Nanobody mutations against a PHD-type domain-containing protein

The target was a PHD-type domain-containing protein from Papilionoidea.

Target sequence: MVKCINCPKHINKKNPGLQCSKCGKWLHASCASISIDQLTALSATEAVDWKCKACVGSQKPKRLSYIIPDPDEDDGKTSEAEGSITAASGRTMDNKMLQLVLQQLRTEIRNIIREELQQALKFYSDKIDEYSVKINNYETNVKTLEKQCIDLKNNLKILILNVVY

Starting nanobody, numbered sequentially rather than by an antibody scheme: QVQLQESGGGLVQAGGSLRLSCAASGRSISTIRLGWYRQAPGKERELVATISSGGITNYADSVRGRFTIARDNAKNTVYLQMNSLNPEDTAVYYCNAEPDHPRIMLDLQYWGQGTQVTVSS

Computed backbone of the complex, before any changes:
Amino acid sequence: MVKCINCPKHINKKNPGLQCSKCGKWLHASCASISIDQLTALSATEAVDWKCKACVGSQKPKRLSYIIPDPDEDDGKTSEAEGSITAASGRTMDNKMLQLVLQQLRTEIRNIIREELQQALKFYSDKIDEYSVKINNYETNVKTLEKQCIDLKNNLKILILNVVY
Amino acid sequence: QVQLQESGGGLVQAGGSLRLSCAASGRSISTIRLGWYRQAPGKERELVATISSGGITNYADSVRGRFTIARDNAKNTVYLQMNSLNPEDTAVYYCNAEPDHPRIMLDLQYWGQGTQVTVSS
Repeated sequence: MVKCINCPKHINKKNPGLQCSKCGKWLHASCASISIDQLTALSATEAVDWKCKACVGSQKPKRLSYIIPDPDEDDGKTSEAEGSITAASGRTMDNKMLQLVLQQLRTEIRNIIREELQQALKFYSDKIDEYSVKINNYETNVKTLEKQCIDLKNNLKILILNVVY
Repeated sequence: QVQLQESGGGLVQAGGSLRLSCAASGRSISTIRLGWYRQAPGKERELVATISSGGITNYADSVRGRFTIARDNAKNTVYLQMNSLNPEDTAVYYCNAEPDHPRIMLDLQYWGQGTQVTVSS
């Protein structure tokens, strides 16, 4: 069961639609202002490079030539995630509590940054994979069309020779 | 537009084999789910076998182990190898095609004219 991002109805064979190649969200063809003829033409290609309005409105994506590695992770988060260590602003123990609070904040900020970076890296990695598939499919299609053109030209030459004698 | 042409049907004795072919034109089958259906006299058309664009096959229980569906994208053709045929396999066999693209949902089906398979006892 696939949901359209623009309306509450589901996408199925009676309510046709397609998936954005950038964000991966689904829209009805009608919600994306795509005719059935356009959708049929897109279905004939192995690599679909269609983007929804939100994804087209962003600047043209550029390929990142590097992927930022995931830094080490669990040590600060797991140890600090238990218990409520924030509230006891007593008196003489404030320095140790302040250090624990600062470590907790650093861990939370690191996790937020890591999540945002991982989402961006995953998006671009998926985009590179999609472009690679598209390029391979276009190369295959070009080779097939070139062969068909050669075959048609040869058949036409045979027909012309038969007419001339 | 996709045009489907079946061939390879005919008369065969029980225990024999046939290979049906379905040649597609107008569009590459690389993004198409292909299938074979059959309709015996007085019965409804039933699924025999399908093969997805990625090569995943599915068979009706009545033909599992005897029939094999295969696709050849380079020849734009799907095949049904039918072995150990029995009289109950007698039917008109139809080729079916529908779009099978992971990012597109579209209800569009194409059918061939059918080819008769008759299995005599």

Every structure and binding effect described here was predicted by computer, not measured.

The first mutant, T31->L in CDR1 with P102->S in CDR3, was expected to be a weaker binder than the starting design, which remained the current lead. T31 had hydrogen-bonded to the backbone of target S43, which a leucine side chain cannot do, while P102 had only grazed target Q19 and W26. The mutant could not be placed reliably, so the lost bond was only a possible cause.

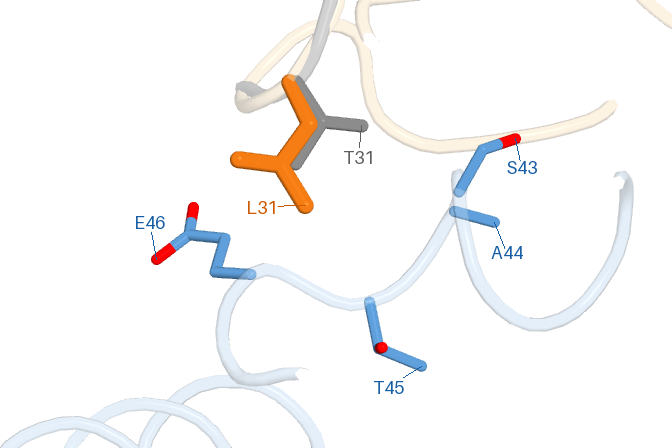
T31->L near target S43 and E46, overlaid on the earlier pose, with the old side chain gray, the new one orange and target residues blue. Dashes in these pictures mark polar contacts in a single prediction; some don't hold up in repeat predictions, and the text doesn't count them.

M105->I with L106->M, both in CDR3, was predicted to strengthen binding, and this mutant became the current lead. I105 kept methionine's contacts with target V2, I11, N12 and W26 and its backbone bond to G17, and added K13. M106 lay against target L39 and T40, as leucine had. Binder R33 lost an unfavorable approach to the like-charged target K13, though S30 lost its bond to target E46 and H101 its contact with target V48. The stiffer isoleucine may have suited its largely hydrophobic patch, but neither mutation was tested alone.

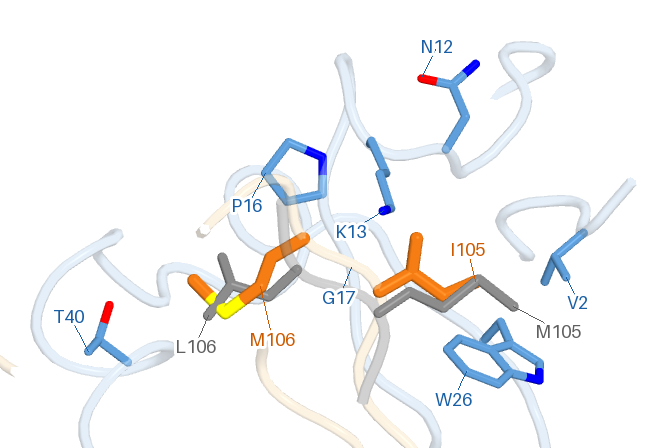
M105->I and L106->M near target V2, W26 and T40, with the old binder overlaid on the new pose.

With P99->L and N103 in place of arginine (R103->N), the nanobody was more likely to bind, by the model, and both CDR3 mutations were kept. L99 rested against target S43, which proline had only brushed. N103 retained the backbone pairing with target Q19 and traded arginine's packing on Q19 and S21 for another hydrogen bond to Q19. Binder H101 and I104 gained contact with target V48, while I105 left K13. Either the closer packing or the added bond could have helped.

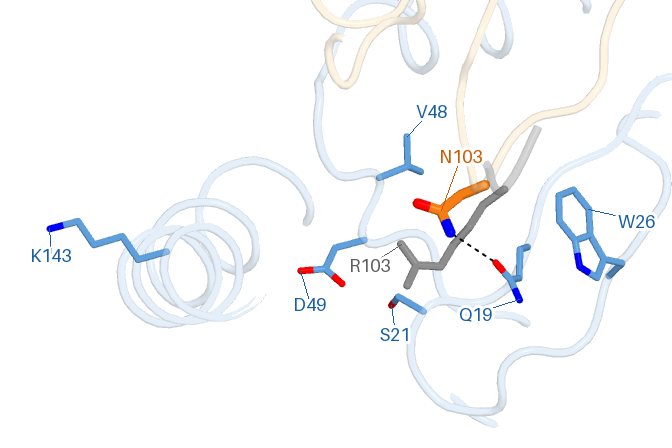
R103->N near target Q19, S21 and W26.

Together, S30->A, E98->L, L99->F and I105->V were predicted to weaken binding greatly and were dropped. The first two removed side chains that had made a hydrogen bond to target E46 and a salt bridge to target K13. The others put more bulk beside target S43 and less beside W26. No dependable pose emerged to show which mattered.

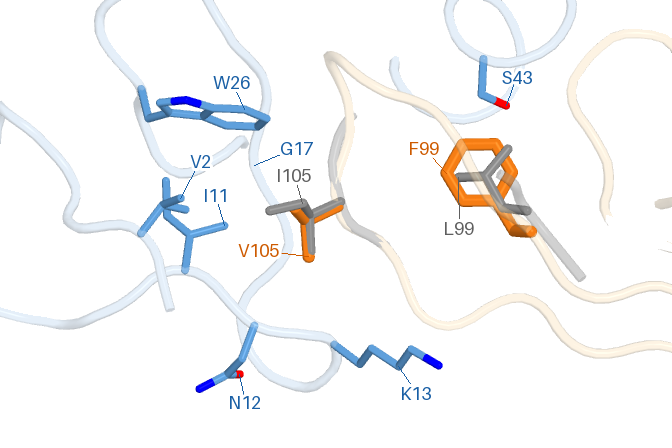
I105->V and L99->F near target V2, I11, W26 and S43.

The mutant carrying P102->G and I105->L was expected to be a much weaker binder than the current lead, and its position on the target was uncertain. Proline had made little contact, but glycine may have loosened CDR3. Leucine, branched differently from isoleucine, may also have fitted less well against target V2, I11 and W26.

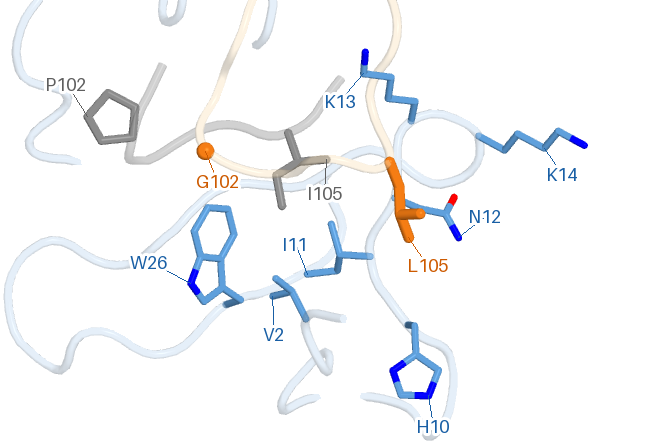
I105->L and P102->G, overlaid on the earlier pose, near target V2, I11 and W26.

H101->V with M106->A left the nanobody far less likely to bind, by the model, and neither was kept. H101 had touched target S43 and V48 and bonded to the backbone of T45, while M106 had covered target L39 and T40. Valine has no hydrogen-bonding side chain and alanine has little reach, so both contacts plausibly suffered, though no trustworthy pose confirmed it.

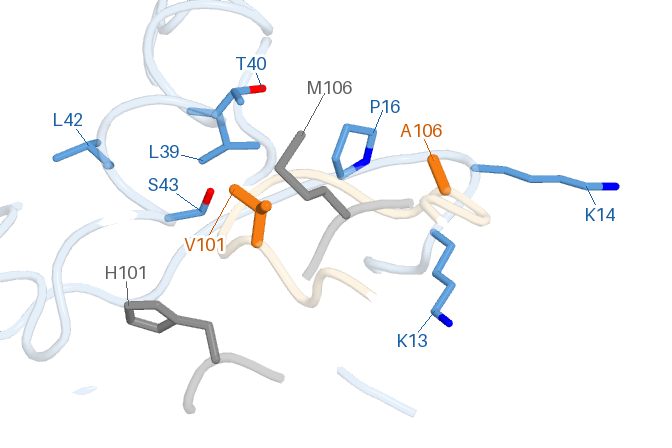
H101->V and M106->A, overlaid on the earlier pose, near target L39, T40 and S43.

Pairing H101->N with the reversion N103->R was predicted to weaken binding, so the current lead stood. N101 bonded to the backbone of target S43 and T45 but lacked the histidine ring's packing on S43 and V48. R103 stretched across target Q19, S21 and V48 and gave up the extra bond to Q19. The new contacts apparently did not repay the losses.

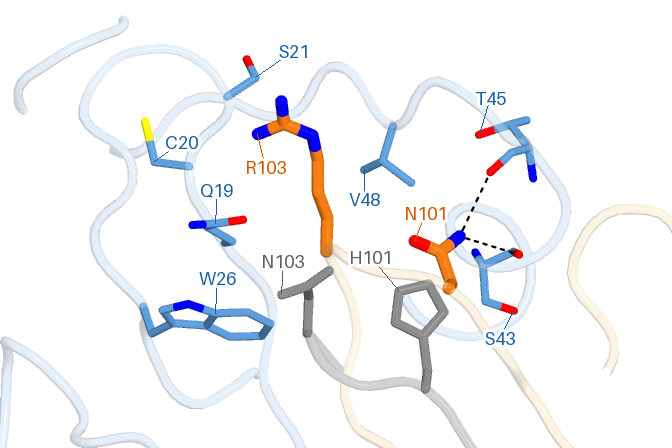
N103->R and H101->N near target Q19, S21, S43 and T45.

A mutant combining S30->R, I32->L, I56->T and D107->E was expected to be a stronger binder and became the current lead. R30 lay against target E46 without serine's hydrogen bond, and E107 touched target K13 as aspartate had. Position 32 in CDR1 and position 56 in CDR2 made no lasting target contact before or after. Binder L108 newly reached target T40, but the contacts did not clearly explain the gain.

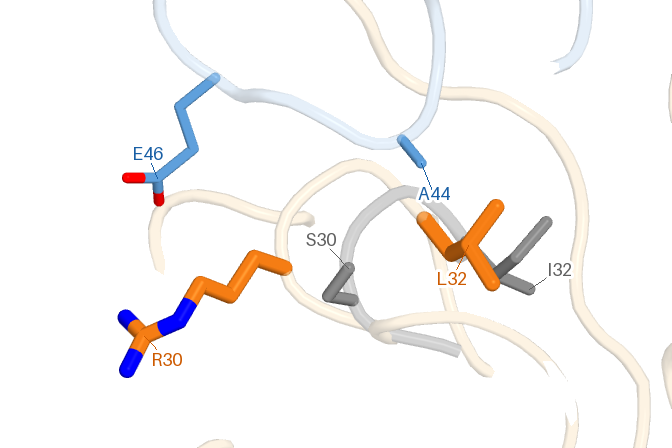
S30->R and I32->L with target A44 and E46.

By the model, R27->M with L99->D made binding far less likely, and the pair was discarded. R27, in CDR1, had hydrogen-bonded to both the side chain and backbone of target S43 and leaned on A44. Methionine could not replace those bonds, and aspartate put a charge where leucine had met S43. Both were plausible costs, although the complex could not be modelled with confidence.

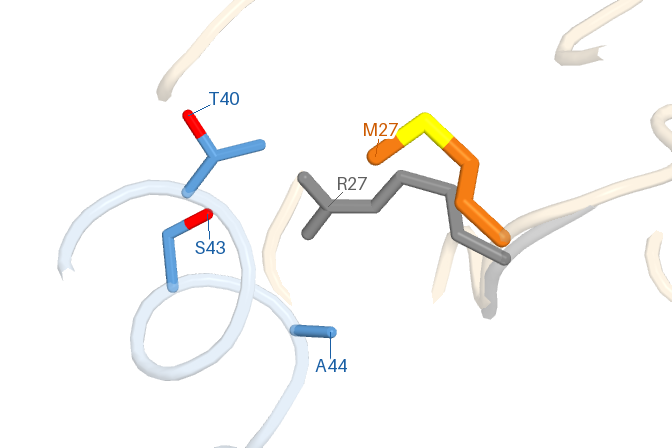
R27->M, overlaid on the earlier pose, near target T40, S43 and A44.

R30->N and I105->H gave what was expected to be a far weaker binder, leaving the current lead in place. R30 had touched only target E46, whereas I105 had nestled among target V2, I11, N12 and W26. A polar ring in that mostly nonpolar site seemed the likelier problem, but there was no reliable pose to check.

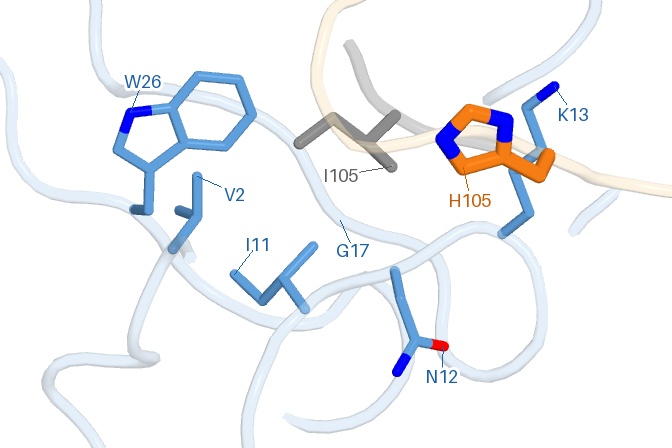
I105->H, overlaid on the earlier pose, near target V2, I11 and W26.

I104->L with I105->V was predicted to weaken binding sharply and was not adopted. L104 kept target L39, L42 and S43 but exchanged V48 for L18. The shorter V105 held the backbone bond to target G17 yet no longer reached V2. Binder H101 also lost target V48, and L108 lost target T40. These sites appeared to need a particular shape as well as hydrophobicity.

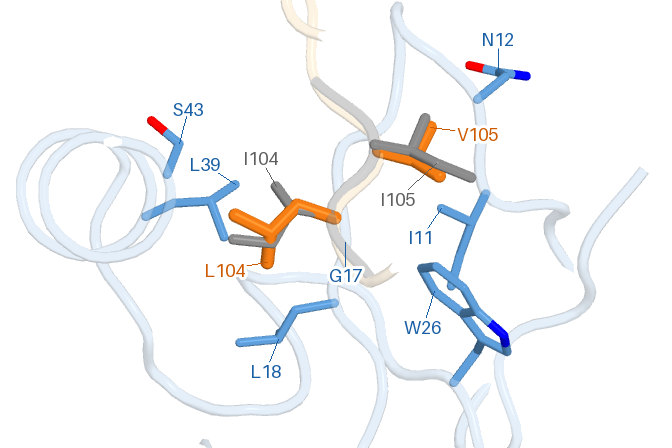
I105->V and I104->L near target I11, L18, W26 and L39.

The T31->Y and M106->V mutant was less likely to bind, by the model, and was set aside. Y31 bonded to the backbone of target E46 instead of S43, and V106 kept target L39 but touched P16 instead of T40. Binder R30 gained a salt bridge to target E46, while H101 lost its bond to target T45. A looser hold on the target from T40 to T45 may have outweighed the new bridge.

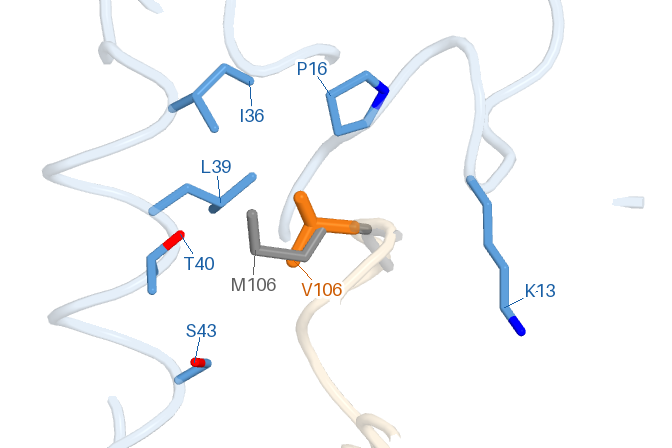
M106->V near target P16, L39 and T40.

Introducing R27->P, L99->Y, N103->D and I104->M was predicted to weaken binding greatly, and none was retained. Proline removed the arginine that had bonded to target S43, and tyrosine added bulk beside that residue. Aspartate brought a charge next to target Q19, and flexible methionine replaced the isoleucine against target L39, L42 and V48. Without a credible pose, the cause stayed unresolved.

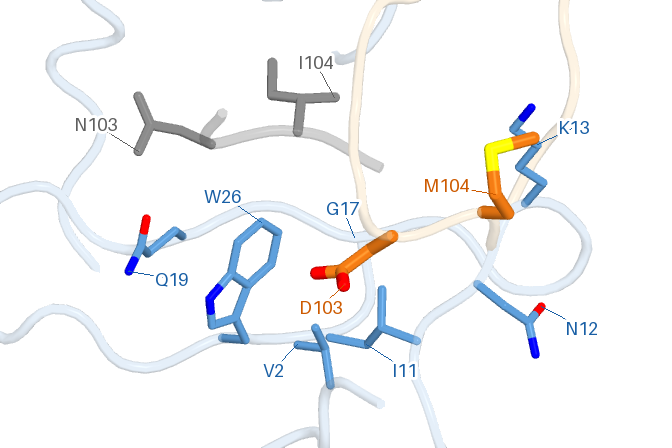
I104->M and N103->D, overlaid on the earlier pose, with target G17, Q19 and W26.

With R27->K and E107->L, the nanobody was expected to be a much weaker binder than the current lead. Lysine kept the positive charge but only skimmed target S43 and A44, losing arginine's hydrogen bonds. L107 still touched target K13 but offered it no opposite charge. Charge alone therefore seemed insufficient at position 27, though the mutation at 107 may have shared the blame.

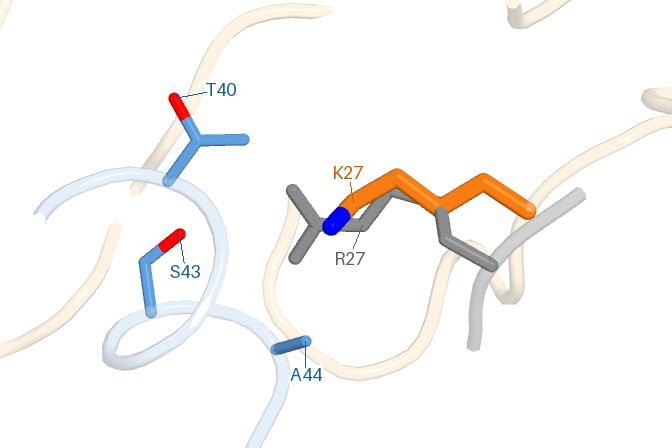
R27->K near target T40, S43 and A44.

The combination of L99->P, I105->M, M106->F and E107->D was far less likely to bind, by the model, and was not carried forward. P99 still met target S43, and M105 touched target K13 instead of V2. F106 added target P16 and S43 to L39 and T40, and D107 gained a backbone bond to target K13. These contacts did not explain so large a setback. All but F106 restored starting residues, so the mutant may have undone earlier gains or accommodated the ring poorly.

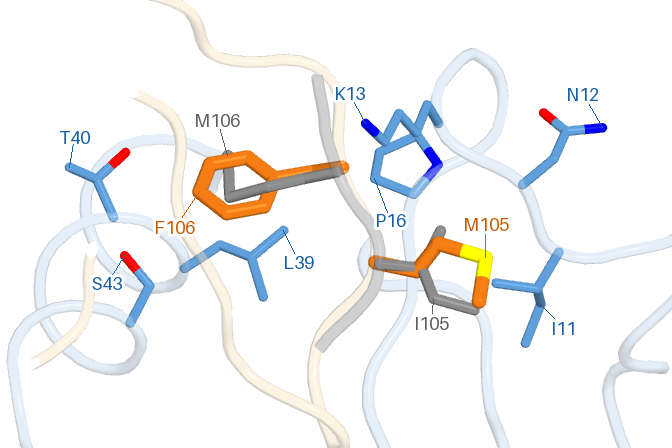
I105->M and M106->F near target I11, K13, P16 and L39.

The best design overall carried S30->R, I32->L, I56->T, P99->L, R103->N, M105->I, L106->M and D107->E. It was expected to be a far stronger binder than the starting nanobody, and its interface was modelled with confidence.

Final sequence: QVQLQESGGGLVQAGGSLRLSCAASGRSIRTLRLGWYRQAPGKERELVATISSGGTTNYADSVRGRFTIARDNAKNTVYLQMNSLNPEDTAVYYCNAELDHPNIIMELQYWGQGTQVTVSS

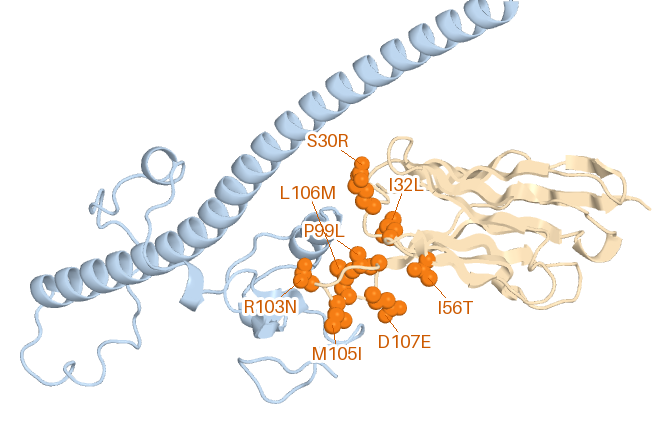
The final complex, with the target pale blue, the binder pale orange and side chains that differ from the start as orange spheres.

The predictions favored a CDR3 that paired its backbone with target G17 and Q19 and filled the hydrophobic surfaces nearby. That meant isoleucine at binder position 104 against target L39, L42 and V48, isoleucine at 105 against V2, I11 and W26, and methionine at 106 against L39 and T40. Around this core they favored hydrogen bonds from binder R27 and T31 to target S43, from H101 to target T45 and from N103 to target Q19, with L99 beside target S43 and an acidic residue at 107 beside target K13.

They disfavored mutants that replaced binder R27, T31 or H101, shortened M106, or changed the shape or polarity of I104 and I105, even conservatively. Because mutations always came in groups, each of these single-position preferences remained an inference.